Mutating a nanobody against a DUF192 domain-containing protein

The target is a DUF192 domain-containing protein from Rhodobacterales: MSLKGDWGQADFSVEIADEPDERSLGLMNRPEMPQQAGMLFIYERPQSVSFWMRNTLIPLDMIFIDEDGQVQKVHENAVPLDETPIFGGADILAVLEINGGLASKLGIAEGTLVRHQDLPQDSAAWACE

The starting nanobody, numbered sequentially along its chain: QVQLQESGGGLVQAGGSLRLSCTTSGFTFSDYIISWFRQAPGEEREFVGAIYWKDGSTDYADSVKGRFTISRDNAKNTFYLQMNSLKTEDTAVYYCARSNYLDSRDLILVWGQGTQVTVSS

A model of the two together, with the target as the first chain:
Amino acid sequence: MSLKGDWGQADFSVEIADEPDERSLGLMNRPEMPQQAGMLFIYERPQSVSFWMRNTLIPLDMIFIDEDGQVQKVHENAVPLDETPIFGGADILAVLEINGGLASKLGIAEGTLVRHQDLPQDSAAWACE
Amino acid sequence: QVQLQESGGGLVQAGGSLRLSCTTSGFTFSDYIISWFRQAPGEEREFVGAIYWKDGSTDYADSVKGRFTISRDNAKNTFYLQMNSLKTEDTAVYYCARSNYLDSRDLILVWGQGTQVTVSS
């Protein structure tokens, strides 16, 4: 999975959560995650989502992505076990979770383009080749 | 299926108070969250506060702490947002939302239609 913007480009090795049971579990109960790894949550259609850190042991950045592969919101450093809901947006197709603090380090922000083969390609701002 | 209905919006003077109601239907035995959000014109929808059904615990955005209180009436399946010391910046459409499957990382929100709150100086 690749991300790009005026800040540069970054690549992550992602696990895919594209079914309800996979999305519900997410990264729960994981004690660690490699710095180059992440999880890509994919919905069948855009919808309103919130996330929280229930049963989640590591700090995460949450990157909310629309159906065009454009980042709409970055929530940085979600606190482990914090059950305060984090609203991602009204028309979210995908969510990328990476280790907390990486988005700030890399400069990942709203308007960043994302590329992955499991995202819609026909409407993509940055399609796979 | 879950349904939500907000009421109680209107025009109020700065420094005044207003009480919003959110009535929910759709029975469940599991815990759920009722959240309040608001959206001013041209802005993103923002979190205001939340209450858990079972234990009544609450959480609030910093911008409303001490001024807004969320409560419930178990007999009526109704949740309240009591808004005190209102400011013009509190002007927005207020939404309630419900999430059921709390053993989940993602919370799929069911929204009400919203109710307008206008705070005049």

All structures and mutation effects here are computed predictions, not measurements.

The first variant combines I33V in CDR1 with D103S in CDR3. I33 rests against target W52, while D103 only grazes target S24, M28 and R54. This binder is predicted to stick far worse than the starting design, which remains the current lead. It cannot be placed reliably on the target, so the cause is unclear.

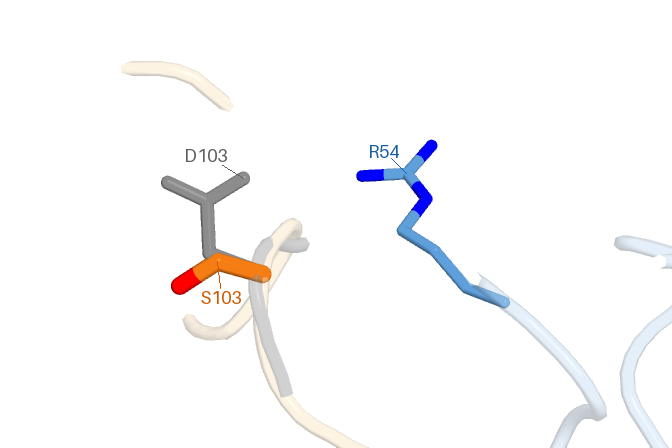
D103S near target R54, with the old side chain in gray, the new one in orange and the target in blue. Only one of the repeated predictions is pictured each time, with dashes for its possible hydrogen bonds; the text goes by what most predictions agree on, which may be fewer bonds.

L102W and R105N both fall in CDR3. L102 touches target W52 and makes a backbone hydrogen bond to target R54. R105 pairs its backbone with target S24 and W52, packs against target M28, F51 and T56, hydrogen-bonds to that threonine and forms a salt bridge with target E97. In the prediction, the pair seems to hurt binding badly. No dependable complex emerges, perhaps because asparagine lacks arginine's reach and charge, or because tryptophan is too bulky.

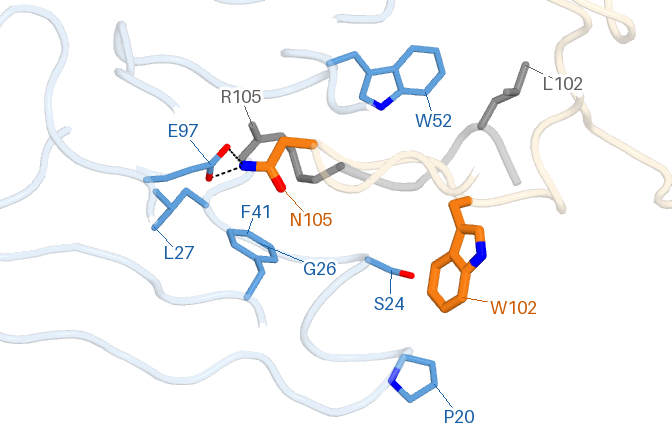
R105N and L102W, with target residues including S24, W52 and E97.

D106T and I108N lie further along the loop. D106 forms a salt bridge with target R23, hydrogen-bonds to target Y43 and touches target F51, while I108 leans on the same tyrosine. Next to the current lead, this variant is predicted to bind far worse. Its position is uncertain, but disturbing both contacts with target Y43 could be costly.

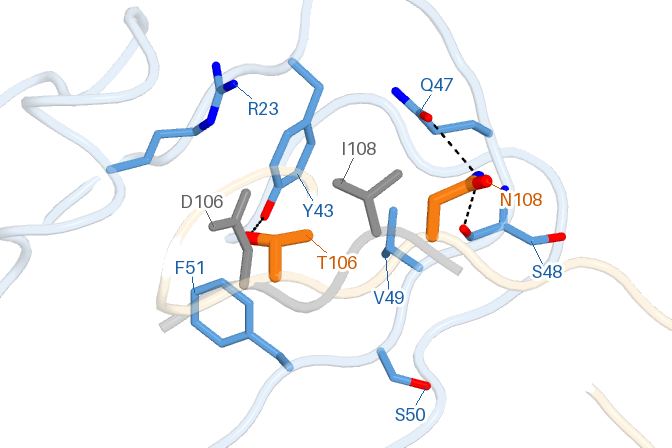
D106T and I108N, with target R23, Y43 and F51 among the residues drawn.

R105D with D106R swaps the charges that pair with target E97 and R23, respectively. In silico, the swap should sharply lower affinity. No trustworthy binding mode results. Net charge is unchanged, which suggests that the placement of each side chain matters.

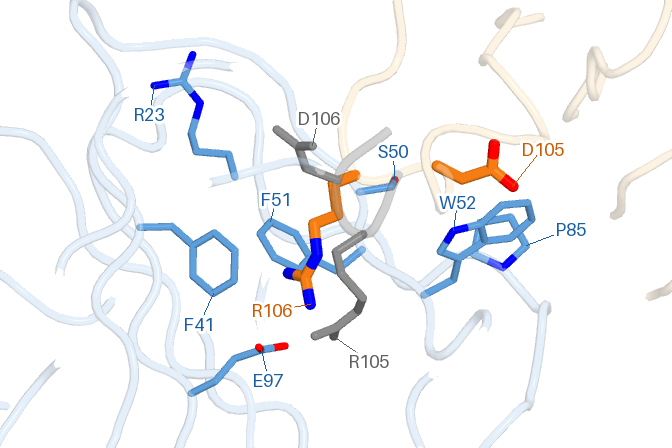
R105D and D106R overlaid on the earlier pose, near target R23, F51 and E97.

Y52R in CDR2 comes with D103N. Y52 lies against target W52 and hydrogen-bonds to target E83, whereas D103 makes only glancing contact. The binder bearing both is predicted to stick better, and it becomes the current lead. R52 forms a salt bridge with target E83, which may outweigh its closeness to the positive target R54. N103 stays peripheral, while D59 loses its hydrogen bond to target T84 and L109 its packing against target S50. Neither mutation is tested alone, so the gain belongs to the pair.

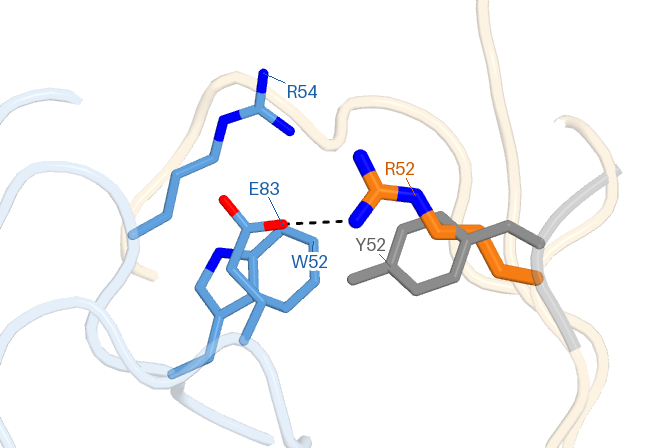
Y52R beside target W52, R54 and E83.

I33L and I108N replace the isoleucines that touch target W52 and Y43, respectively. As modelled, they seem to help binding greatly, and both are carried forward in the current lead. The new residues hardly touch the target. Elsewhere, framework F37 gains packing against target P85, R45 meets target F87, and E44 forms a salt bridge with target K73. Meanwhile, R105 stops packing against target F51, and D106 loses its packing and salt bridge with target R23. The nanobody may be settling into a position that uses its framework more fully. Since I108N is tolerated here, D106T looks the likelier cause of the earlier loss, although the backgrounds differ.

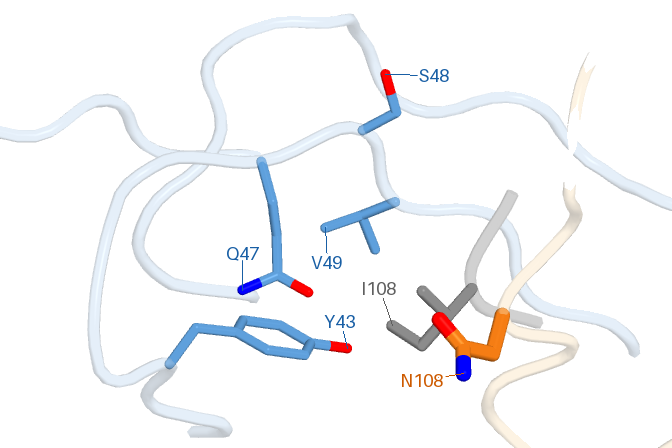
I108N beside target Y43, Q47, S48 and V49.

L102Y and R105L alter the leucine on target W52 and the arginine bonded to target T56 and E97. Compared with the current lead, the variant is expected to bind far worse. It has no well-defined placement. Leucine cannot reproduce arginine's polar side-chain bonds, though the larger residue at binder position 102 may also contribute.

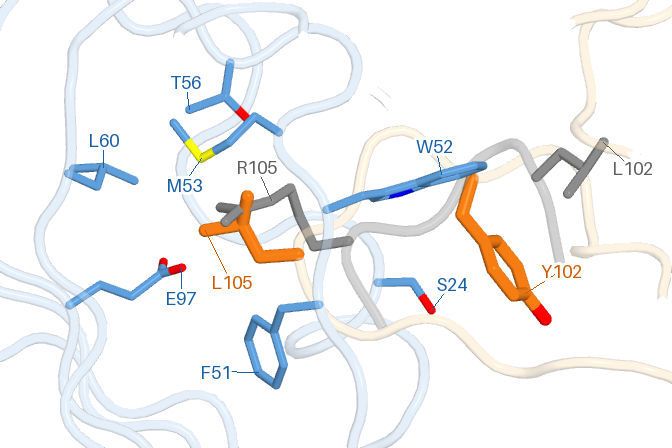
R105L and L102Y, with target residues including W52, T56 and E97.

The next variant carries K54R and D106P. Binder K54, in CDR2, has no lasting target contact, while D106 hydrogen-bonds to target Y43 and packs against it and target F51. By computation, these mutations should greatly reduce affinity. The new arginine still finds no steady partner. P106 packs against target R23, S24, F41 and F51, but the bond to target Y43 is gone, as is the backbone pairing of R105 with target W52. Proline restricts the shape of the preceding residue, so it may distort the loop despite adding contacts.

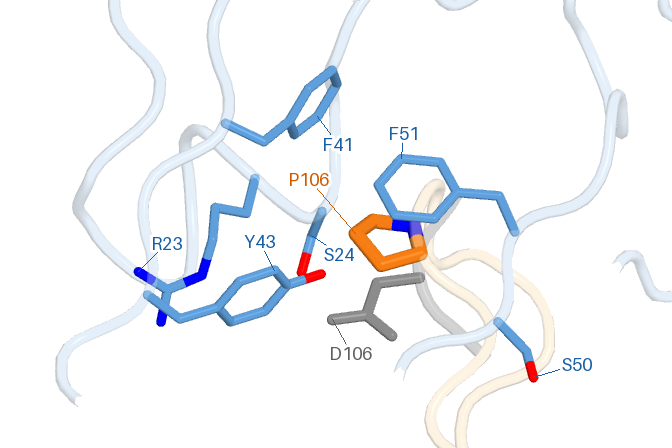
D106P among target R23, S24, F41, Y43, S50 and F51.

S99A, at a CDR3 position without stable target contact, is paired with D106P, which replaces the aspartate beside target Y43 and F51. The resulting binder is predicted to stick far worse than the current lead. Its contacts cannot be read reliably, but the recurrence of proline makes that mutation the stronger suspect.

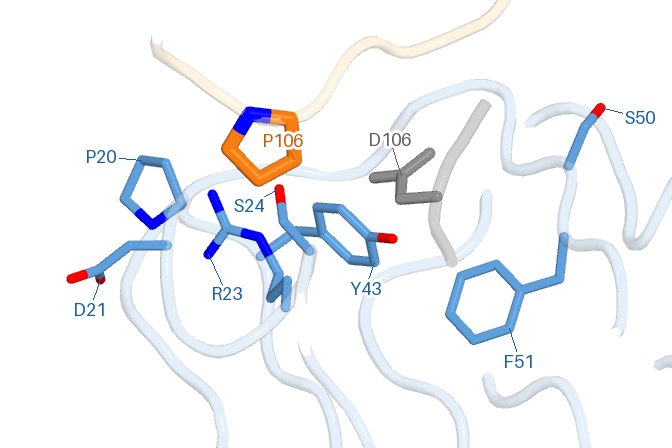
D106P overlaid on the earlier pose, near target R23, Y43 and F51.

D106P and N108P change that same aspartate and an asparagine that brushes target S50. In the model, they seem to hurt binding severely. No convincing complex forms. Closely spaced prolines might strain the backbone of the intervening L107, which pairs with target S50 in the current lead.

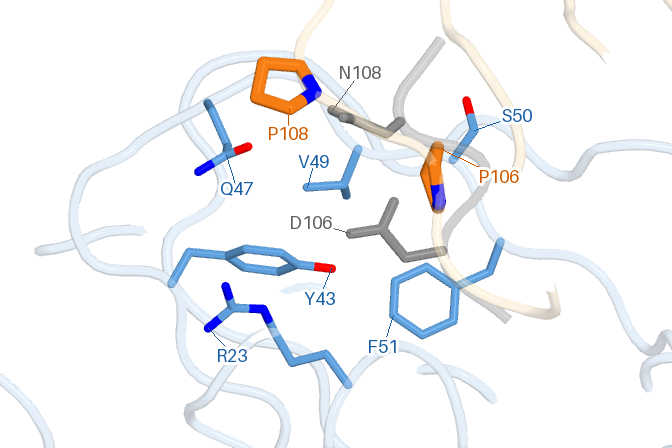
D106P and N108P, with target residues including Y43, S50 and F51.

L102F and S104Q come next. L102 packs against target W52, and S104 touches and hydrogen-bonds to target S24, on a helix. Next to the current lead, this variant is predicted to bind far worse. Both positions keep their backbone hydrogen bonds, but F102 no longer packs against target W52 and Q104 loses the bond to target S24. Binder L33 and Y101 gain packing against target W52, yet R52 loses its salt bridge to target E83 and D106 its packing against target Y43. The larger side chains may force a poorer fit across the loops.

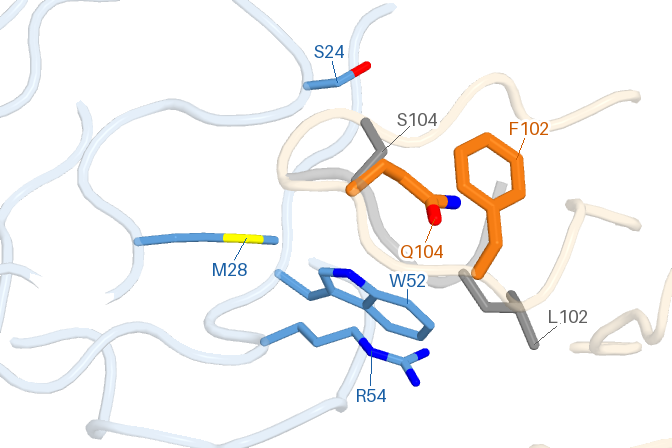
S104Q and L102F beside target S24, M28, W52 and R54.

R105Y and D106L replace the partners of target E97 and Y43 with uncharged side chains. In silico, this should lower affinity steeply. The nanobody finds no clear position, suggesting that hydrophobic bulk cannot stand in for these polar bonds.

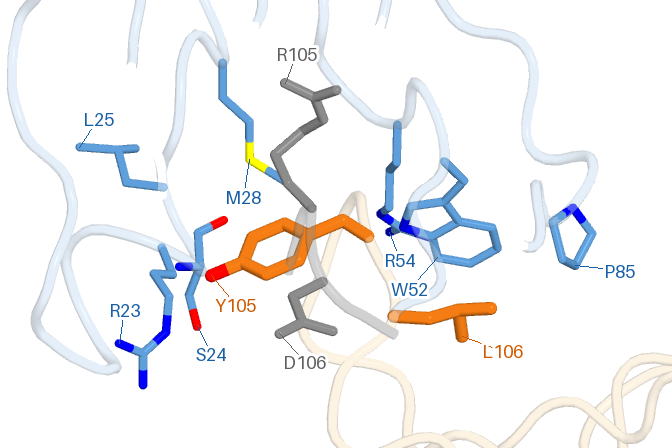
R105Y and D106L overlaid on the earlier pose, near target S24, M28 and W52.

W53S removes a CDR2 tryptophan with no consistent target contact, and D106P removes the aspartate bonded to target Y43. The binder bearing them is expected to stick far worse than the current lead. Its placement is unreliable. The result fits the other D106P variants, though the tryptophan might also support the nanobody's own loops.

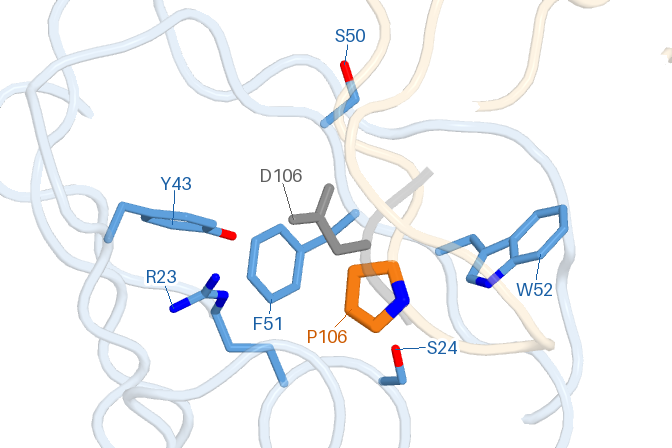
D106P, with target residues including Y43, F51 and W52.

S35D changes a CDR1 serine that skims target P85, while R105G removes the side chain reaching target T56 and E97. Computationally, the pair seems to hurt binding heavily. No reliable arrangement emerges. Glycine may both free the loop from its anchor and make it floppier, and the added charge could carry its own cost.

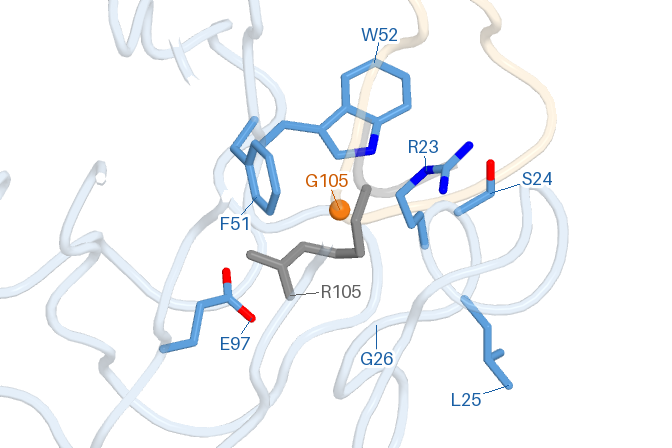
R105G, with target residues including S24, W52 and E97.

R52H is combined with L107M. R52 forms the salt bridge to target E83, while L107 pairs its backbone with target S50 and nestles against target S50, W52 and P85. Relative to the current lead, the variant is predicted to bind far worse. M107 keeps these contacts and adds target F51, whereas H52 scarcely reaches target E83. The lost salt bridge is the more visible explanation, but methionine's effect is not isolated.

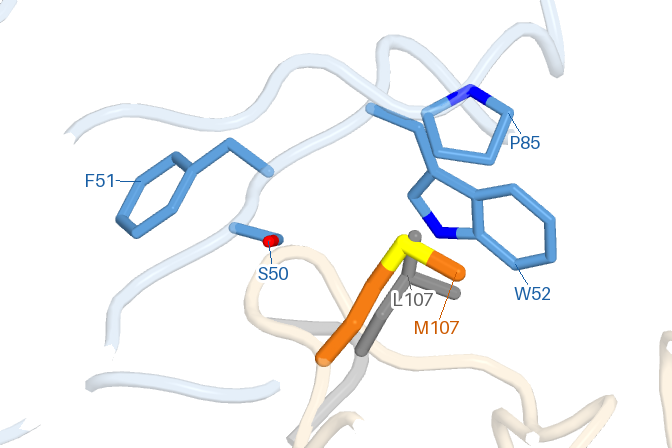
L107M among target S50, F51, W52 and P85.

R105L and D106N neutralize the residues bonded to target E97 and Y43. In silico, they should greatly lower affinity. The complex is too uncertain to inspect. Asparagine can still form hydrogen bonds, so the missing arginine is the likelier cause, in keeping with every other variant that replaces it.

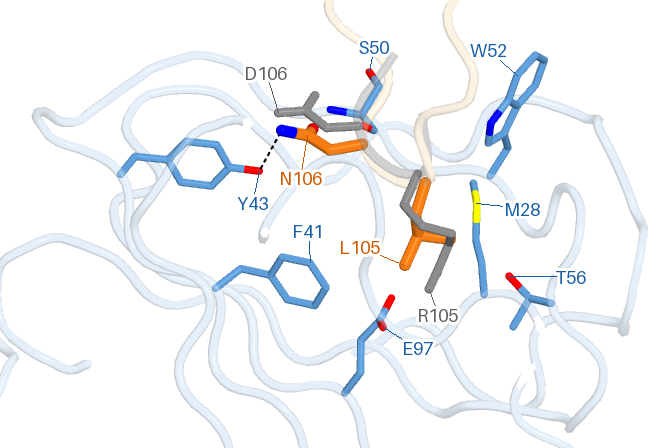
R105L and D106N, with target residues including Y43, T56 and E97.

The best design carries I33L, Y52R, D103N and I108N, has a confidently modelled interface, and is predicted to bind far better than the start: QVQLQESGGGLVQAGGSLRLSCTTSGFTFSDYLISWFRQAPGEEREFVGAIRWKDGSTDYADSVKGRFTISRDNAKNTFYLQMNSLKTEDTAVYYCARSNYLNSRDLNLVWGQGTQVTVSS

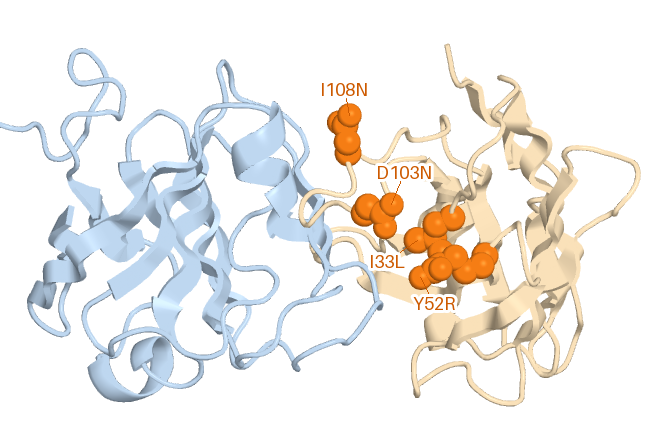
The final complex, with the target in pale blue, the binder in pale orange and the mutated side chains as orange spheres.

The predictions favor a binder whose CDR3 backbone pairs with the target strand at S50 and W52. On that loop, they favor arginine at 105 to reach target T56 and E97, and aspartate at 106 to bond with target Y43. Leucines at 102 and 107 pack against target W52, and a small serine at 104 bonds to target S24. Outside CDR3, the favored design has arginine at 52 facing target E83. Its framework covers target T84, P85 and F87 with F37, R45, F47 and W111, and pairs E44 with target K73.

Binder positions 33, 103 and 108 allow some change and need only light contact. The predictions argue against replacing R105 or D106, putting proline into that stretch, or enlarging L102 and S104 together. Because every variant changes a pair of residues, these preferences are inferences, firmest where different combinations agree.